# Reading the interface between a minibinder and a lipoyl-binding domain protein

A methionine on one of the target's helices sits cradled between the binder's first and third helices. Nearby, the binder's fourth helix lies along a hydrophobic surface formed largely by target strands. The target is a lipoyl-binding domain-containing protein from Flavobacteriaceae, and the minibinder has 87 residues. All structures and binding changes here are computed, not measured in the lab.

Target sequence: METFFMDNIYSVKVGDGFDFKLSTDTISSLDLIKTGNGTFHLLKEGRSYHVKILETDFNNGVYTISVDGSEHRATIQTPLDELIEKMGFATNGGKNIDSIAAPMPGLILDILVKEGQEVSEEDQLVILEAMKMENIITSPRNGVIKKIGVSQGDAVEKKQLLIEFQ

Starting binder: QKEREELREQMLKALKELMSEEEFEEAMKSDSYRNYKALVNKGKKYKKKYRNGKMGKEERDLFMKLVILAVALMMSGSSSKLKKKNQ

Each variant mutates the parent sequence, meaning the best binder so far, and replaces it only if predicted binding improves.

## 1. N35→D + L82→D

Binder loop residue N35 has no steady target contact, and loop residue L82 grazes target F18. What happens when both become aspartate?

Predicted binding is about the same, and the parent sequence stays. Neither aspartate holds a contact, suggesting that these peripheral positions tolerate negative charge.

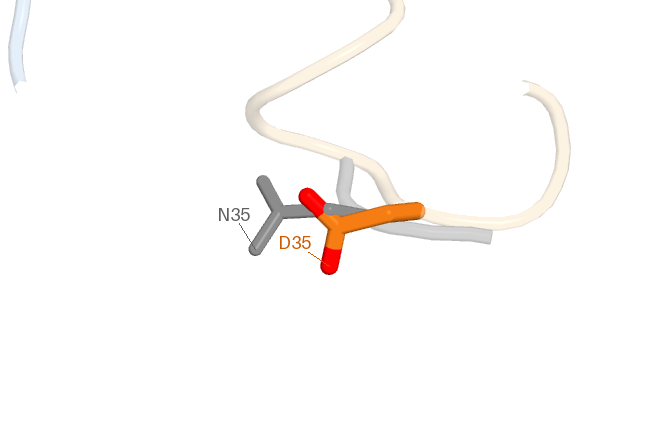
N35→D, with the old binder overlaid on the new pose, the old side chain gray and the new orange; target residues, otherwise blue, are too distant to appear. Each close-up shows one of several predicted models, with close polar atoms joined by dashes; the text counts only contacts that most of the models share.

## 2. A27→F + N41→Q

Binder A27 in helix 2 and N41 in helix 3 both lack steady target contacts. Does mutating them matter?

The variant is a better predicted binder and becomes the parent sequence. Neither new residue engages the target, but binder K47, F63 and L82 gain contacts with target I84, Y63 and F20, respectively. The effect may be indirect, and neither mutation can be credited alone.

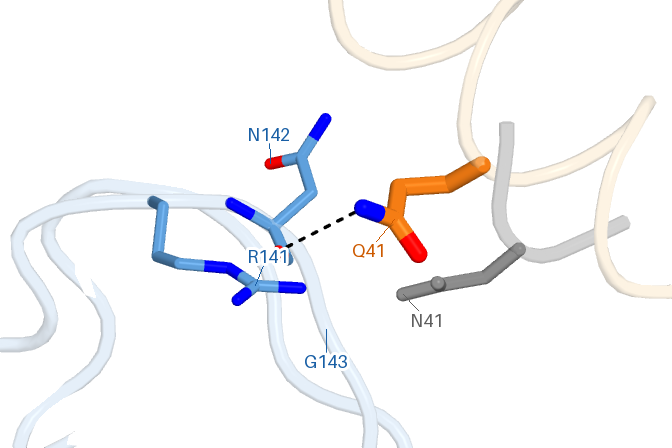
N41→Q with target R141, N142 and G143.

## 3. M11→G + L69→M

Binder M11 in helix 1 rests against target L80, L83 and M87, while L69 in helix 4 meets target L22, I27, L30 and K44. How do glycine and methionine fare?

Predicted binding is far weaker. G11 only brushes target L83 and M87, M69 loses target K44, and binder L7 loses target M87. Glycine probably leaves a hydrophobic gap and loosens the helix, though L69→M may contribute.

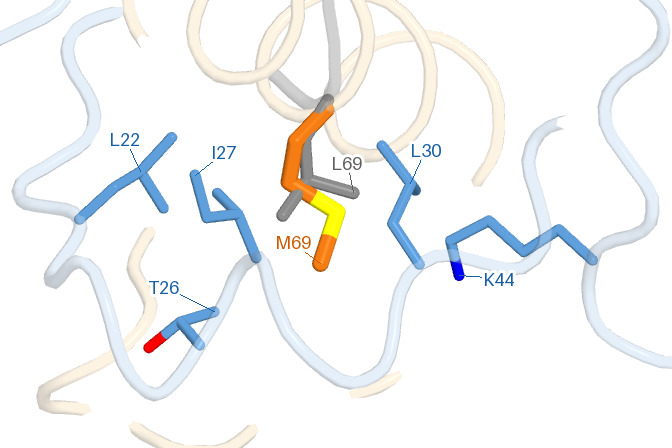
L69→M with target L22, T26, I27, L30 and K44.

## 4. M19→D + M74→T

Binder loop residue M19 has no steady partner, whereas M74 in helix 4 nestles against target V14, F18 and F20. What follows from making both polar?

The predicted effect is strongly negative, and the binder cannot be placed with confidence, so its new contacts are unknown. Short, branched threonine may fail to fill the aromatic patch, or D19 may disturb the binder's fold.

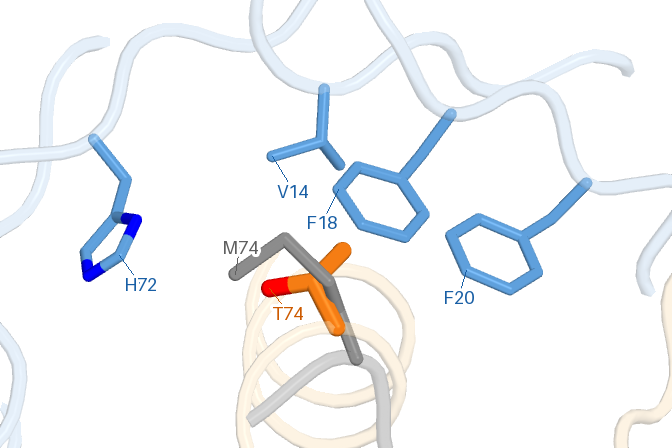
M74→T with target V14, F18, F20 and H72.

## 5. Y50→F + F63→L

Binder Y50 in helix 3 grazes target F5, and F63 in helix 4 contacts target Y10, F58, Y63, I76 and T78. What does trimming both do?

The pair is predicted to be harmless, but is not carried forward. F50 has no steady contact, while L63 retains target Y10, F58 and I76. Leucine apparently supplies enough hydrophobic surface without a ring.

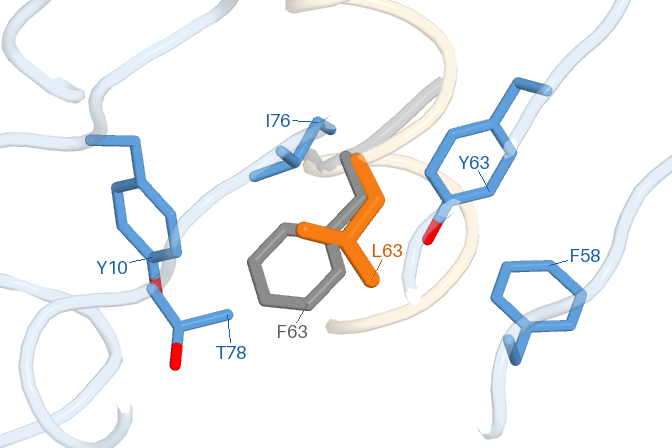
F63→L with target Y10, F58, Y63, I76 and T78.

## 6. K13→F + N52→S

Binder K13 in helix 1 lies against target F4, and loop residue N52 brushes target N59. How do phenylalanine and serine compare?

The variant underperforms in silico. S52 still brushes target N59, F13 only skims target F4, and binder E17 loses its hydrogen bond to that residue's backbone. Disturbing this edge of the interface may explain the decline.

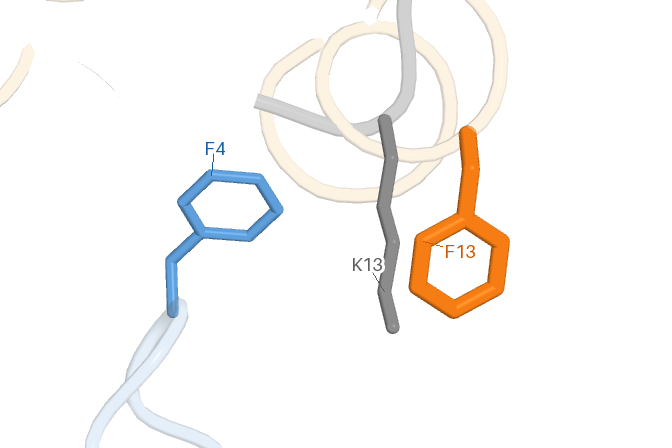
K13→F with target F4.

## 7. Q10→A + L39→F

Binder Q10 in helix 1 touches target L83, and L39 in helix 3 touches target M87. What if the first shrinks and the second grows?

The result is a poorer predicted binder. Both positions keep their partners, so the local contacts offer little explanation. A rigid ring might fit less comfortably beside target M87, but the mutations are not separated.

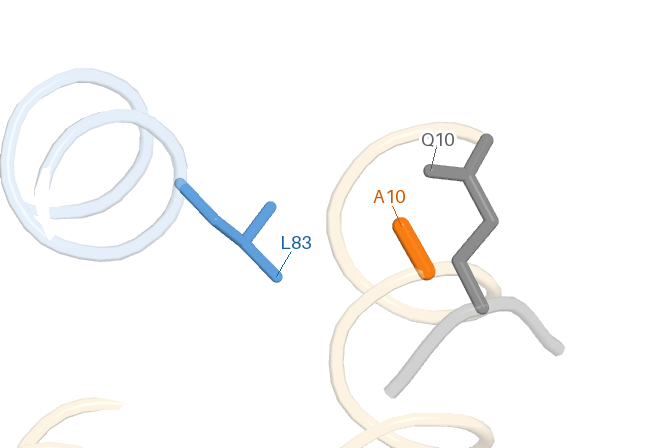
Q10→A with target L83.

## 8. Y36→D + K37→E

In binder helix 3, Y36 covers target M87, A90 and T91, while K37 just reaches target T91. What is the effect of two acidic replacements?

Predicted binding is weaker. D36 loses target A90, and E37 remains marginal. Aspartate probably covers this largely nonpolar surface less well than an aromatic ring, although the charge reversal at 37 could also matter.

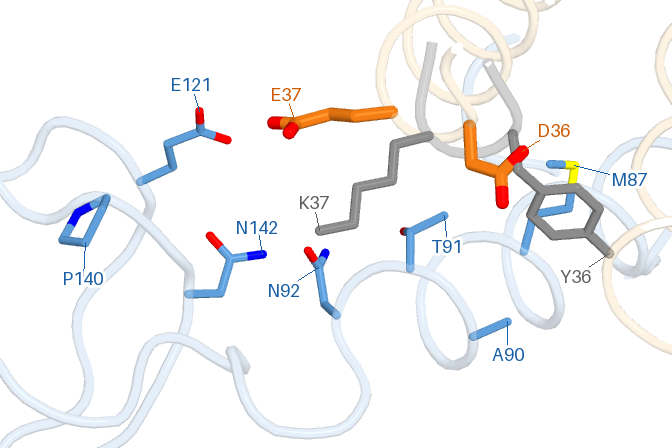
Y36→D + K37→E with target residues including M87, A90 and T91.

## 9. E17→D + K37→E

Binder E17 in helix 1 contacts target T3 and F4, hydrogen bonding to the latter's backbone, and K37 grazes target T91. How does a shorter acid combine with the charge reversal?

The combination is predicted to be harmful. D17 keeps the hydrogen bond but loses the packing, and E37 still grazes target T91. Shorter reach is one plausible cause; K37→E, shared with variant 8, is another.

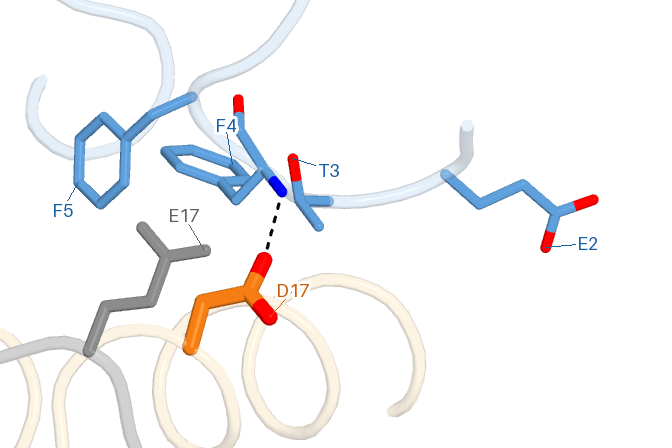
E17→D with target E2, T3, F4 and F5.

## 10. E58→K + V67→A

In binder helix 4, E58 has no steady contact, while V67 meets target Y63, I65, A74 and I76. What do lysine and alanine change?

Predicted binding hardly moves, so the parent sequence remains. K58 stays free, and A67 keeps only target Y63. New contacts from binder R51 and E59 to target F58 may offset the lost packing.

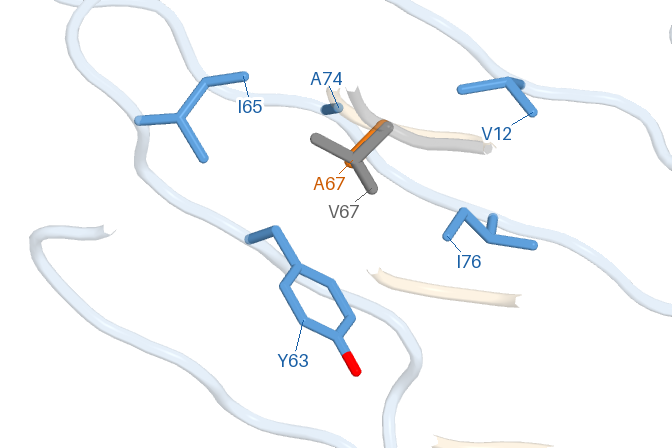
V67→A with target V12, Y63, I65, A74 and I76.

## 11. R8→V + Q10→W

In binder helix 1, R8 skims target M87 and Q10 rests on target L83. What comes of making both hydrophobic?

The predicted effect is negative. V8 still skims target M87, and W10 adds target F4, so the contacts do not explain the result. Valine's low helix propensity might play a part, as might replacing Q10, which variant 7 also does.

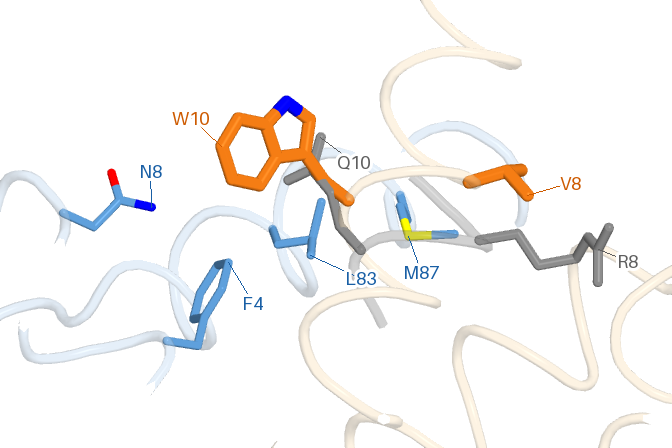
R8→V + Q10→W with target F4, N8, L83 and M87.

## 12. K42→M + K85→N

Binder K42 in helix 3 has no steady partner, and loop residue K85 lies near the like charge of target K13. Does removing these binder charges register?

The variant performs about equally in silico and is set aside. Neither replacement makes a steady contact. Any repulsion relieved is probably minor, as expected near a mobile chain end.

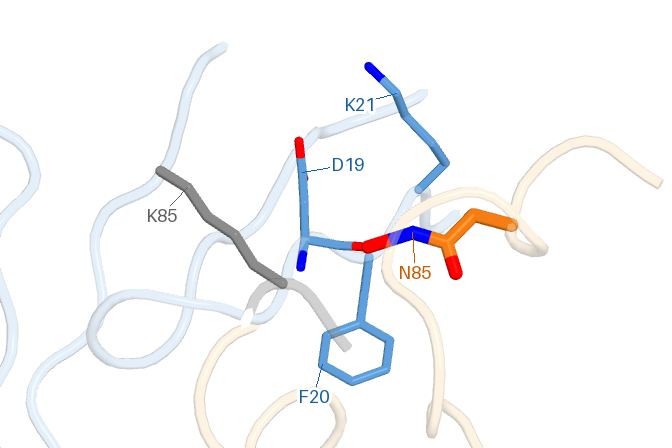
K85→N with target D19, F20 and K21, the old binder overlaid on the new pose.

## 13. E58→Y + L66→F

Binder E58 lacks a steady contact, while L66, further along helix 4, sits among target Y10, L22, I27 and I76. How are two aromatic rings received?

The predicted effect is neutral, and neither is kept. Y58 grazes target M6, and F66 adds target S23 and T24. Binder V67 and L69 lose target I76 and I27, respectively, so the extra bulk may simply redistribute packing.

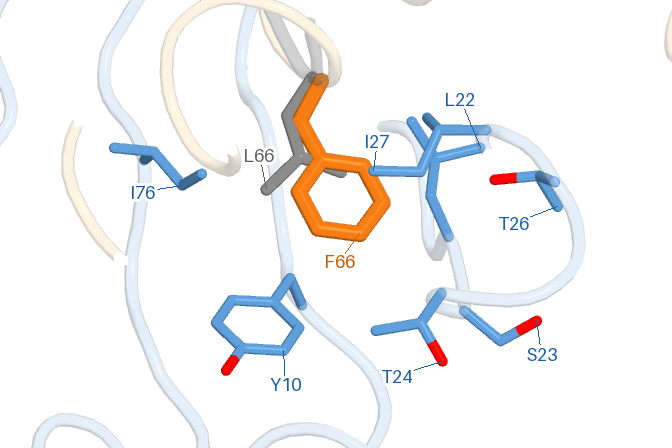
L66→F with target Y10, L22, S23, T24, T26, I27 and I76.

## 14. E59→R + F63→L

In binder helix 4, E59 has no steady contact, and F63 touches target Y10, F58, Y63, I76 and T78. What happens when arginine accompanies leucine?

The variant outperforms in silico and becomes the parent sequence. R59 has no steady partner, L63 keeps target Y10 and I76, and binder L69 and M75 gain target T26 and H72, respectively. Since F63→L brings no gain in variant 5, the charge reversal may help against this acidic target, alone or together with leucine.

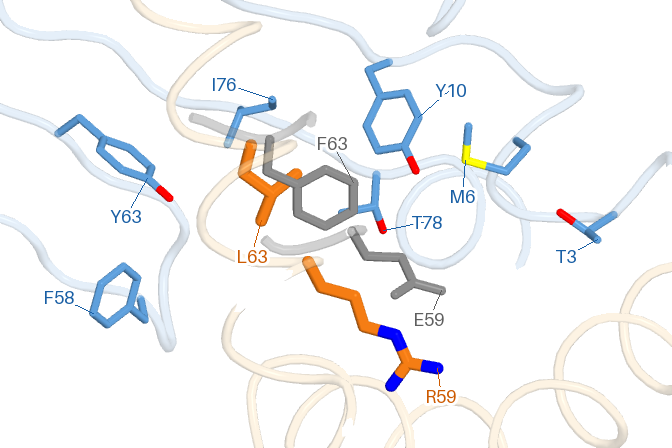
E59→R + F63→L with target residues including Y10, F58, Y63, I76 and T78.

## 15. R59→E + A72→V

Binder R59 holds no steady contact, and A72, also in helix 4, faces target Y49. What results from restoring glutamate and enlarging alanine?

Predicted binding is weaker. E59 brushes target F5 and T78, and V72 adds target L42. The decline fits a preference for positive charge at 59, but branched valine could also crowd the interface.

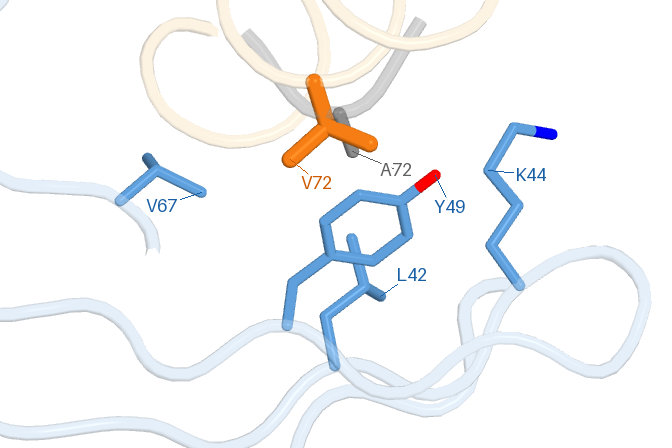
A72→V with target L42, K44, Y49 and V67.

## 16. N35→R + L39→I

Binder loop residue N35 has no steady partner, and L39 in helix 3 leans on target M87. How do arginine and isoleucine perform?

This is a far poorer predicted binder. R35 stays free, I39 meets target F89 instead of M87, and binder R4 loses its hydrogen bond to the backbone of target A90. Together with variant 7, this suggests that leucine's shape matters at 39, though neither variant isolates it.

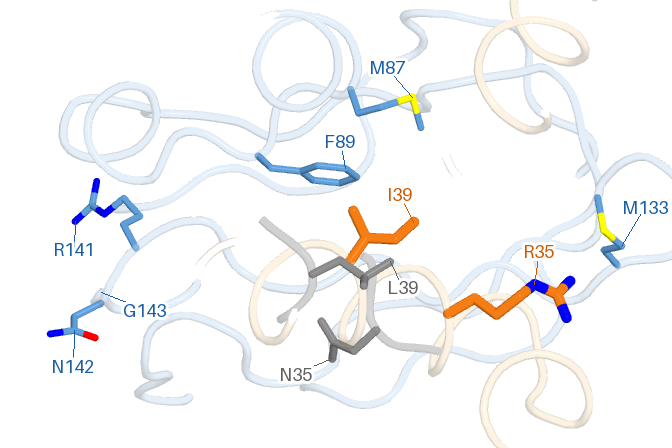
N35→R + L39→I with target residues including M87, F89 and M133.

## What the target wants

The best design is variant 14, which carries A27→F + N41→Q + E59→R + F63→L and is a far better predicted binder than the start.

Final sequence: QKEREELREQMLKALKELMSEEEFEEFMKSDSYRNYKALVQKGKKYKKKYRNGKMGKERRDLLMKLVILAVALMMSGSSSKLKKKNQ

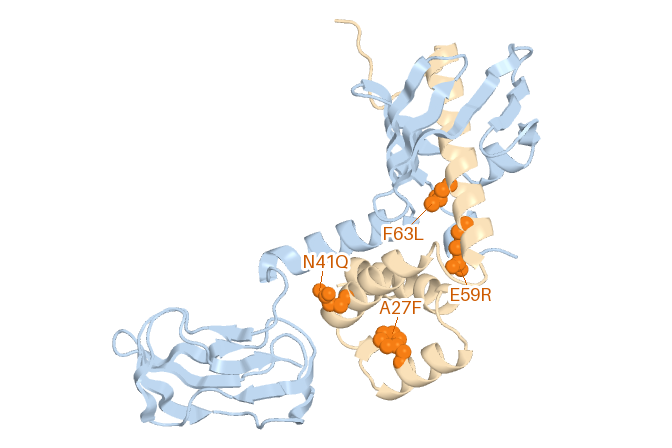
The final complex, with the target pale blue, the binder pale orange and side chains that differ from the start as orange spheres.

The predictions favor a hydrophobic face on binder helix 4, with L63 and L66 against target Y10 and I76, L69 against target L22 and L30, and V71 and M74 around target V14. Some size variation appears tolerable at binder positions 63, 66 and 67.

Around target M87, they favor binder L7, M11, L39 and aromatic Y36. At the edges, binder E17 hydrogen bonds to the target backbone and K47 forms a salt bridge with target D81. Binder F27, Q41 and R59 accompany the predicted gains without steady contacts of their own.

Because the mutations come in pairs, individual warnings remain inferences. The predictions argue against shrinking binder M11 or M74, reshaping L39, making positions 36 and 37 acidic, or adding bulky rings at 10 and 13.